The target was an MmcQ/YjbR family DNA-binding protein from an unclassified Sphingomonas, and the sequence used may represent one domain of it.

Target sequence: MVDPMSHAAAAALPETAERLSHGSPGFHIVKGRFFAYFWDNHHADGEIAVLVKTSGTAEQAMLIEADPDCYFKPAYLGPSGWVAMRVNGADTDWDRVEDRIAVSWEMIAPSRLLEIGGR

The site comprised a helical stretch from A58 to A66, a second from D99 to I108, the nearby loop residue S55, and the segment running from A109 to the C-terminus. It mixed acidic side chains with exposed hydrophobic ones. The binder was a 120-residue nanobody, numbered here sequentially along its chain rather than by an antibody scheme.

Starting nanobody: QVQLQESGGGLVQAGGSLRLSCAASGSVGFILNTGWYRQAPGKQRELLASISIRGYAVYADSVKDRFTISRDNAKNTVYLQINSLKPEDTAVYYCNSLIKDYDDERPDYWGQGTQVTVSS

This is the structural model for those sequences.
Amino acid sequence: MVDPMSHAAAAALPETAERLSHGSPGFHIVKGRFFAYFWDNHHADGEIAVLVKTSGTAEQAMLIEADPDCYFKPAYLGPSGWVAMRVNGADTDWDRVEDRIAVSWEMIAPSRLLEIGGR
Amino acid sequence: QVQLQESGGGLVQAGGSLRLSCAASGSVGFILNTGWYRQAPGKQRELLASISIRGYAVYADSVKDRFTISRDNAKNTVYLQINSLKPEDTAVYYCNSLIKDYDDERPDYWGQGTQVTVSS
Repeated sequence: MVDPMSHAAAAALPETAERLSHGSPGFHIVKGRFFAYFWDNHHADGEIAVLVKTSGTAEQAMLIEADPDCYFKPAYLGPSGWVAMRVNGADTDWDRVEDRIAVSWEMIAPSRLLEIGGR
Repeated sequence: QVQLQESGGGLVQAGGSLRLSCAASGSVGFILNTGWYRQAPGKQRELLASISIRGYAVYADSVKDRFTISRDNAKNTVYLQINSLKPEDTAVYYCNSLIKDYDDERPDYWGQGTQVTVSS
């Protein structure tokens, strides 16, 4: 089950497209790389999570240490420095999720879109 | 080429404060993500704080009540305010930024470091 708010946040970013990746929704730059995934009980782990890129494994570890109830290291993408954010609960901080989605998008977006995205 | 330069370090008494700066110059298009690190002699470099292009900050637990990261996009500069300093904060402080240059490349860059020495 994918939360509509997480979908809306990713879909609102410029030149973004959605497609299934290994059975789960993924968001990518048109003709570009993926920057977010929405996993609902992916690999039977019982988690509903939004996966986003970080600047690397050091930042991933810092996020997890700062809030282990929210952040965890996802399978497959975790070794590359992606982080998962739990969105299971009604107390999910959606402003933080939206920010991390935007940050992930900014890491791979063409320069012209960064100017449009409002510096 | 892009260059990062840290400044603002020095000798300070325990309990004191410093403001470190990380200024980007050269063919800078955008500063994307910046992290502040430190490395004490004989220890591994550790990430203390990071800040996104939109200004969202995250901190290591060890410093989250004492350190503040901020950015000034007009000056291509990221700051680290370090308060309530302790002798164990003595280290060389480095910034690392993911920077989009004029050629639309996204390499990460490191500064040369600035020494912070906290006396008891």

All structures and binding outcomes described here were predicted by computation, and none was measured experimentally. Each step made replacements in the nanobody and was compared with the baseline, the best design up to that point.

The first step combined S52D in CDR2 with K100F in CDR3 and underperformed the starting design in silico by a wide margin. Binder S52 had rested against target V103, while binder K100 had hydrogen-bonded to the backbone of target A109 and lain against S111 and L114. No reliable pose was obtained for the variant. A carboxylate beside a valine and the loss of a hydrogen-bond donor were both plausible, but inseparable, causes.

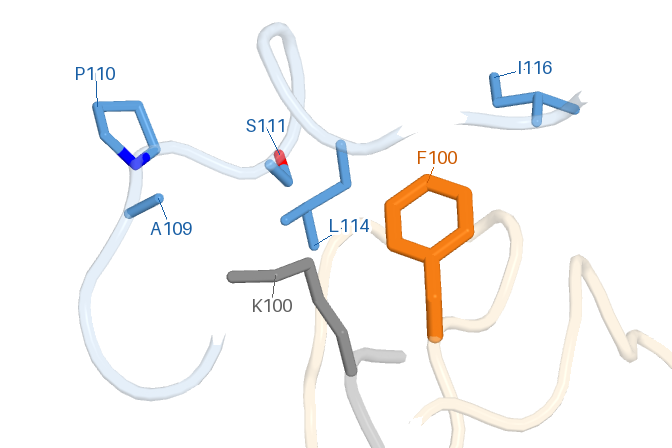
K100F near target A109, S111 and L114, with the old side chain in gray, the new one in orange and target residues in blue. Throughout, dashed lines are the polar contacts of just the one model drawn; a bond that most other predictions lack is treated as absent in the text.

S50W in CDR2, paired with K100P, also fell far below the baseline. Binder S50 had formed a hydrogen bond with target E59, and again the complex could not be modelled with confidence. Tryptophan may have been too large for the serine's place, and proline could not donate the lysine's hydrogen bond.

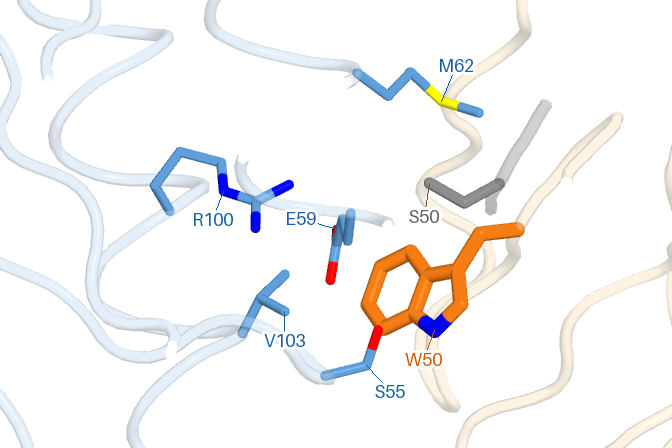
S50W with target S55, E59, M62, R100 and V103.

In the third step, S52A alone greatly outperformed the baseline in silico and took its place. Alanine lay against target V103 just as serine had. Elsewhere, binder N33 came into contact with target S55, and binder D61 no longer sat close to the like charge of target E65. A methyl group probably suited the valine better than a hydroxyl did, a reading also consistent with the earlier aspartate variant.

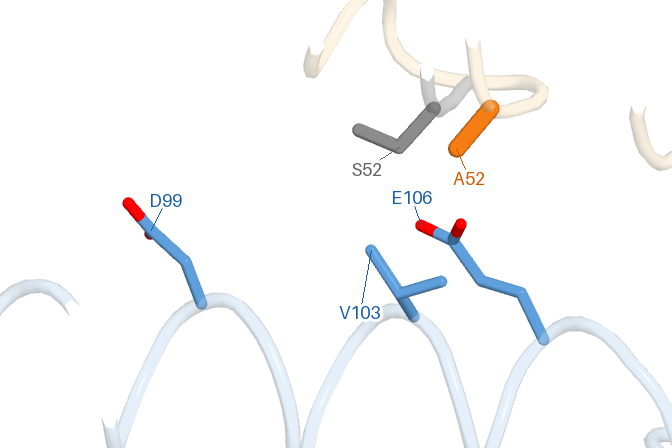
S52A with target D99, V103 and E106.

I53S in CDR2 together with R106N in CDR3 outperformed this new baseline, and both were carried forward. At binder position 53, packing against target E106 gave way to a hydrogen bond with it. Binder R106 had bonded to the backbone of target M107, I108 and A109, but near the positive charge of target R33. Asparagine kept the M107 bond without that repulsion. Binder R54 also moved its salt bridge from target E106 to D99, while binder F30 and L32 settled against target E106. Either replacement could have supplied the gain.

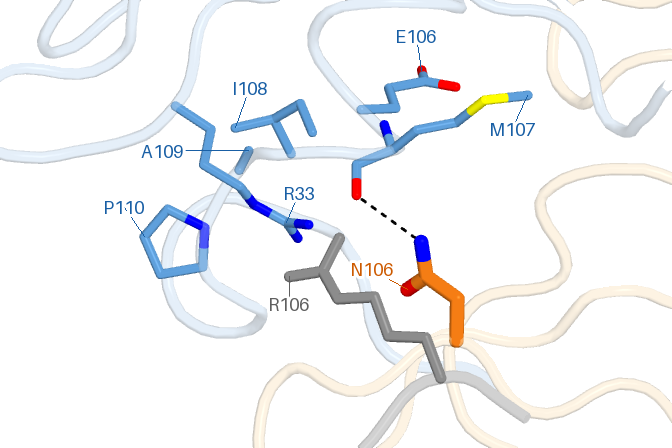
R106N with target R33 and the stretch from E106 to P110.

The fifth step, F30R in CDR1 with Y102W in CDR3, underperformed in silico. Binder F30 had lain against target E106, L114 and E115. Arginine retained L114, formed a salt bridge with E106 and bonded to the backbone of G118. At binder position 102, tryptophan gave up the tyrosine's contact with target I116 and only grazed S111. The new polar interactions apparently did not repay the packing that was lost.

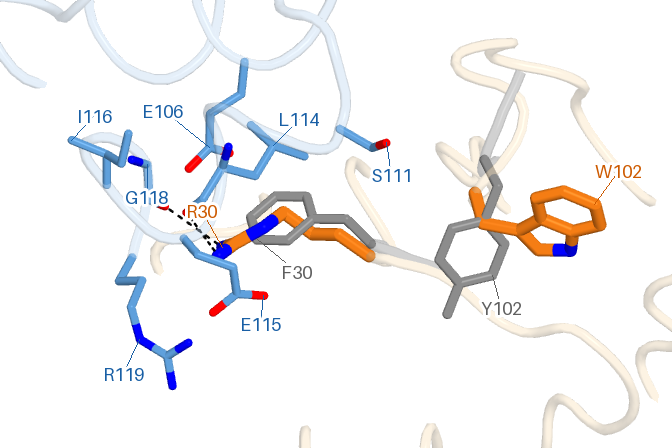
F30R and Y102W with target E106, S111, L114, E115, I116 and G118.

F30L, made alone, likewise left the design behind the baseline. Leucine reached target L114 but neither E106 nor E115. Hydrophobicity alone therefore seemed insufficient here, and the breadth of the aromatic ring probably mattered.

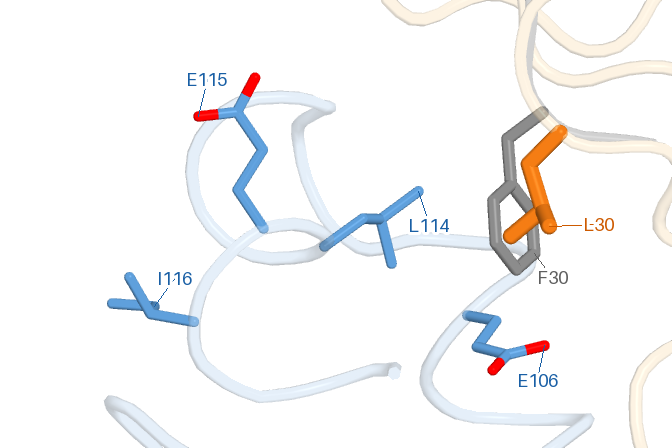
F30L with target E106, L114, E115 and I116.

The variant carrying S50R and L98S, the latter in CDR3, underperformed as well. Despite its complementary charge, arginine formed no salt bridge with target E59. It lay against that residue and bonded to target S55, leaving binder N33 to bond with E59. Serine at binder position 98 lost the leucine's packing against target S55. Either change might have been responsible, although neither large residue tried at binder position 50 had reproduced the serine's bond.

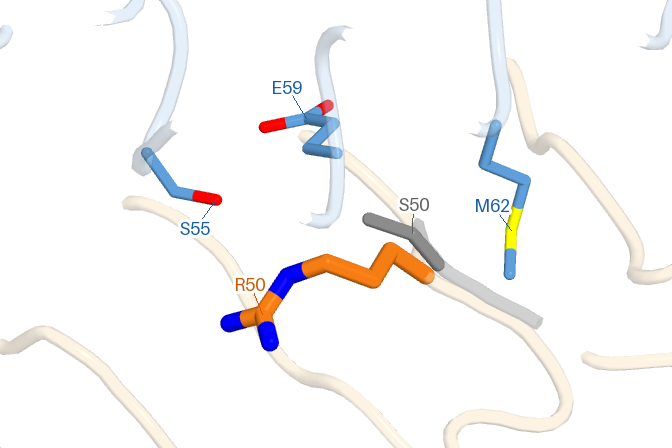
S50R with target S55, E59 and M62.

A large drop in predicted binding followed G29K in CDR1 with V58M in CDR2. Binder G29 had only brushed target I116 and G117, whereas lysine lay against S111 and E115 and formed a salt bridge with the latter. Methionine covered target M62 and L63 as valine had. Binder R54 gained a salt bridge with target E106, and binder F30 lost contact with that residue. These contacts did not explain so large a loss, though removing a glycine may have strained CDR1.

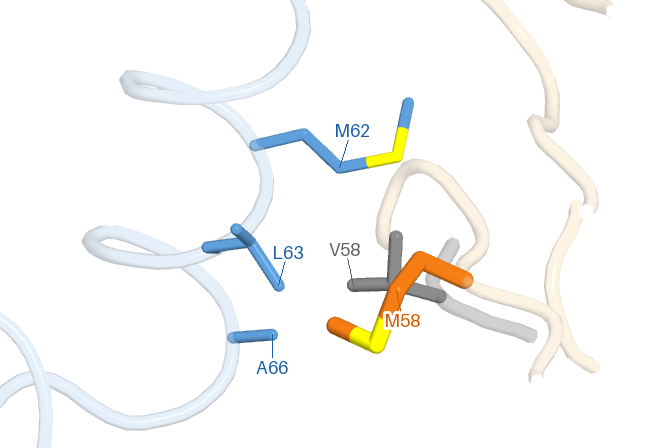
V58M with target M62, L63 and A66.

In the ninth step, L32V in CDR1 roughly matched the baseline in silico and was not retained. Leucine had touched target E106 and M107, and valine kept only M107. Binder R54 lost its salt bridge with target D99 and came to rest against E106. A smaller aliphatic residue thus appeared tolerable, and the D99 salt bridge dispensable in this setting.

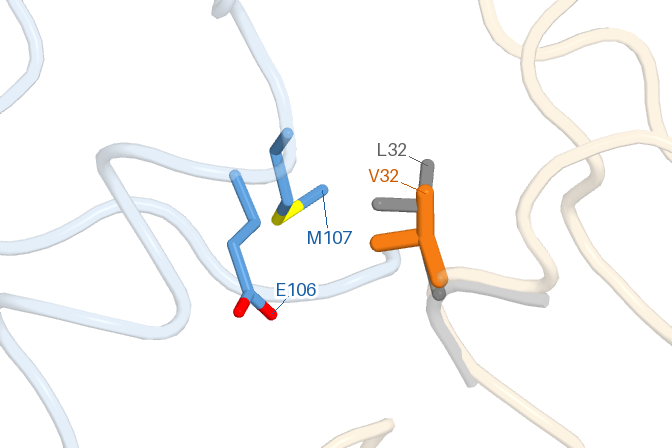
L32V with target E106 and M107.

N33E in CDR1 with N106D underperformed severely. Glutamate preserved the hydrogen bond to target S55 and added a salt bridge with target R100, but brought its charge close to target E59. Aspartate paired with target R33 at the expense of the bond to the M107 backbone. Binder R54 switched from target D99 to E106 and left V103. Repulsion and the loss of the amide donor may have outweighed the new ion pairs.

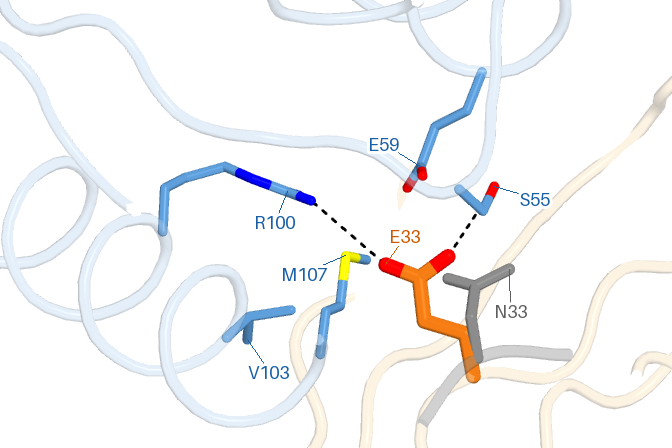
N33E with target S55, E59, R100, V103 and M107.

L32M, combined with Y59F in CDR2, gave a design that trailed the baseline. Methionine kept target M107 and lost E106, while binder residue 59 remained at the fringe of target M62 and A66 with or without its hydroxyl. Valine had lost the same E106 contact without penalty, so the contacts left this result unexplained.

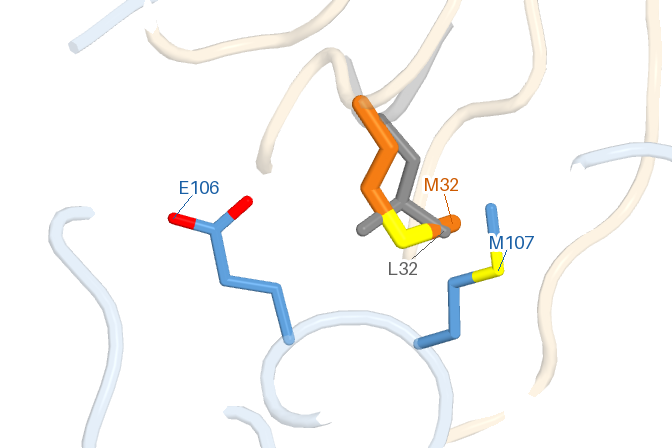
L32M with target E106 and M107.

The twelfth step, V28I in CDR1 with N106G, also underperformed in silico. Binder V28 had only skimmed target I116 to G118, and neither new residue made a persistent contact. The bond to the target M107 backbone disappeared, as did the contacts of binder F30 and K100 with target E106. Removal of the asparagine seemed the likelier cause, though it was not isolated.

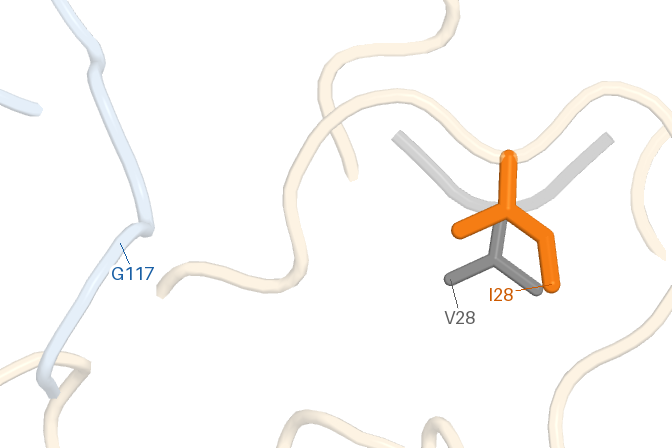
V28I with target G117.

On its own, L32F lowered predicted binding. Phenylalanine touched target M107 but not E106, and binder R54 left target D99 and V103 for a salt bridge with E106. Taken with the valine and methionine variants, this suggested that binder position 32 accommodated a compact, branched side chain better than a longer or bulkier one.

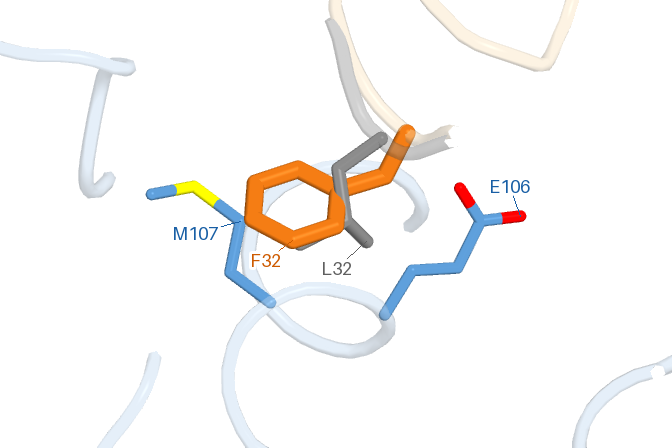
L32F with target E106 and M107.

L98A with N106F underperformed by a large margin. Alanine lost the contact with target S55, as serine had, and phenylalanine lay against target M107 without bonding to its backbone. Binder K100 lost its bond to the backbone of target E106, while binder R54 gained a salt bridge with that residue. Every variant that removed binder L98 or N106 had fared worse, although each contained a second replacement.

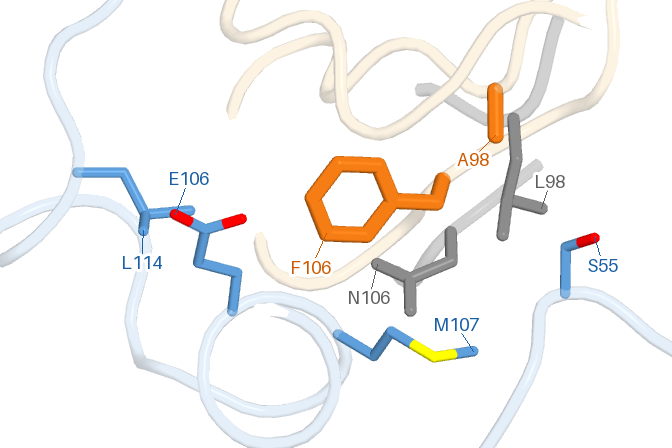
N106F and L98A with target S55, E106, M107 and L114.

The fifteenth step, S53N and Y56S in CDR2, outperformed the baseline in silico, and both replacements were kept. Binder Y56 had no persistent contact in the baseline, whereas serine formed a hydrogen bond with target D99. Asparagine at binder position 53 gave up the bond to target E106 and barely reached it. Binder N33 gained a bond to target E59, and binder K100 lost its bond to the target E106 backbone. The new bonds to D99 and E59 offered a plausible explanation, but neither replacement was tested alone.

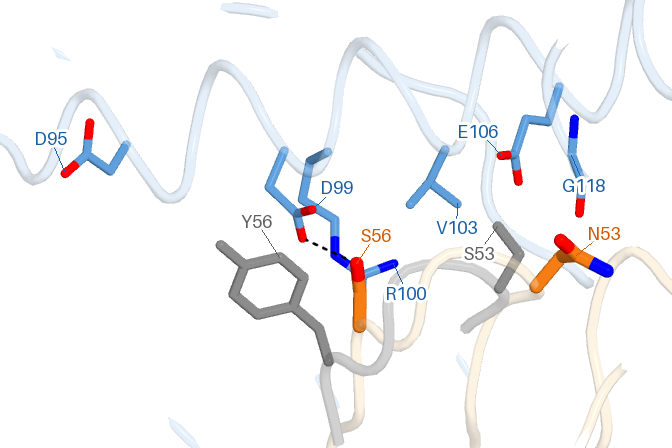
Y56S and S53N with target D99, R100, V103 and E106.

S56T with K100N performed on a par with that design and was not adopted. Threonine kept the bond to target D99 and added packing against D99 and V103. Asparagine stayed against target S111 and L114 but lost the lysine's bonds to the backbone of M107 and A109. Among other shifts, binder N53 bonded to target E106, binder F30 and L32 moved from it toward S111 and L114, and binder L98 left target S55. Gains and losses may have cancelled, and the lysine's bonds did not appear indispensable.

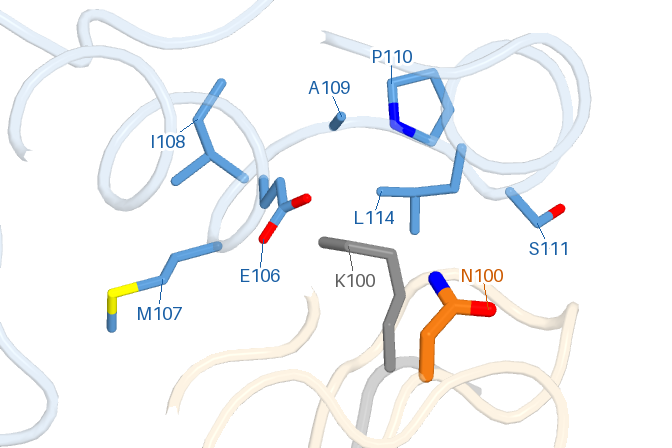
K100N with target M107, A109, S111 and L114.

The best design overall was that of the fifteenth step, which differed from the start by S52A, I53N, Y56S and R106N. It far outperformed the starting nanobody in silico, and its interface was predicted with confidence.

Final nanobody: QVQLQESGGGLVQAGGSLRLSCAASGSVGFILNTGWYRQAPGKQRELLASIANRGSAVYADSVKDRFTISRDNAKNTVYLQINSLKPEDTAVYYCNSLIKDYDDENPDYWGQGTQVTVSS

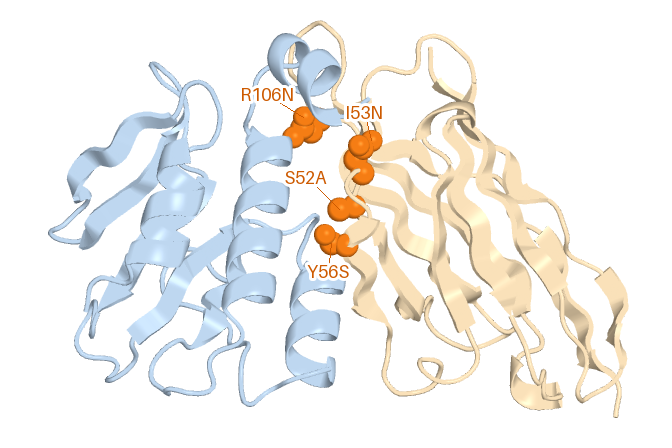
The whole final complex, with the target in pale blue, the binder in pale orange and the side chains that differ from the start as orange spheres.

Overall, the predictions favored a binder that covered the target's hydrophobic patches with closely fitting side chains and met its acidic residues largely with small, neutral hydrogen-bond donors. The clearest preferences were alanine at binder position 52 against target V103, phenylalanine at 30 against target L114 and E106, and leucine or valine at 32 against target M107. Binder L47, V58 and A60 covered the patch around target M62, and binder L98 lay against target S55. Among polar contacts, the favored designs placed binder N33 and S50 at target E59, serine or threonine at binder position 56 at target D99, and binder R54 nearby. In CDR3, binder N106 and K100 engaged the target backbone at M107 and A109, and binder D104 bonded to target S111.

The predictions disfavored bulk at binder position 32 and, on the weaker evidence of paired replacements, large residues at 50, acidic ones at 33, 52 or 106, phenylalanine or proline at 100, and truncation of 98 or 106. Additional salt bridges were a poor guide, since they appeared repeatedly in designs predicted to bind less well.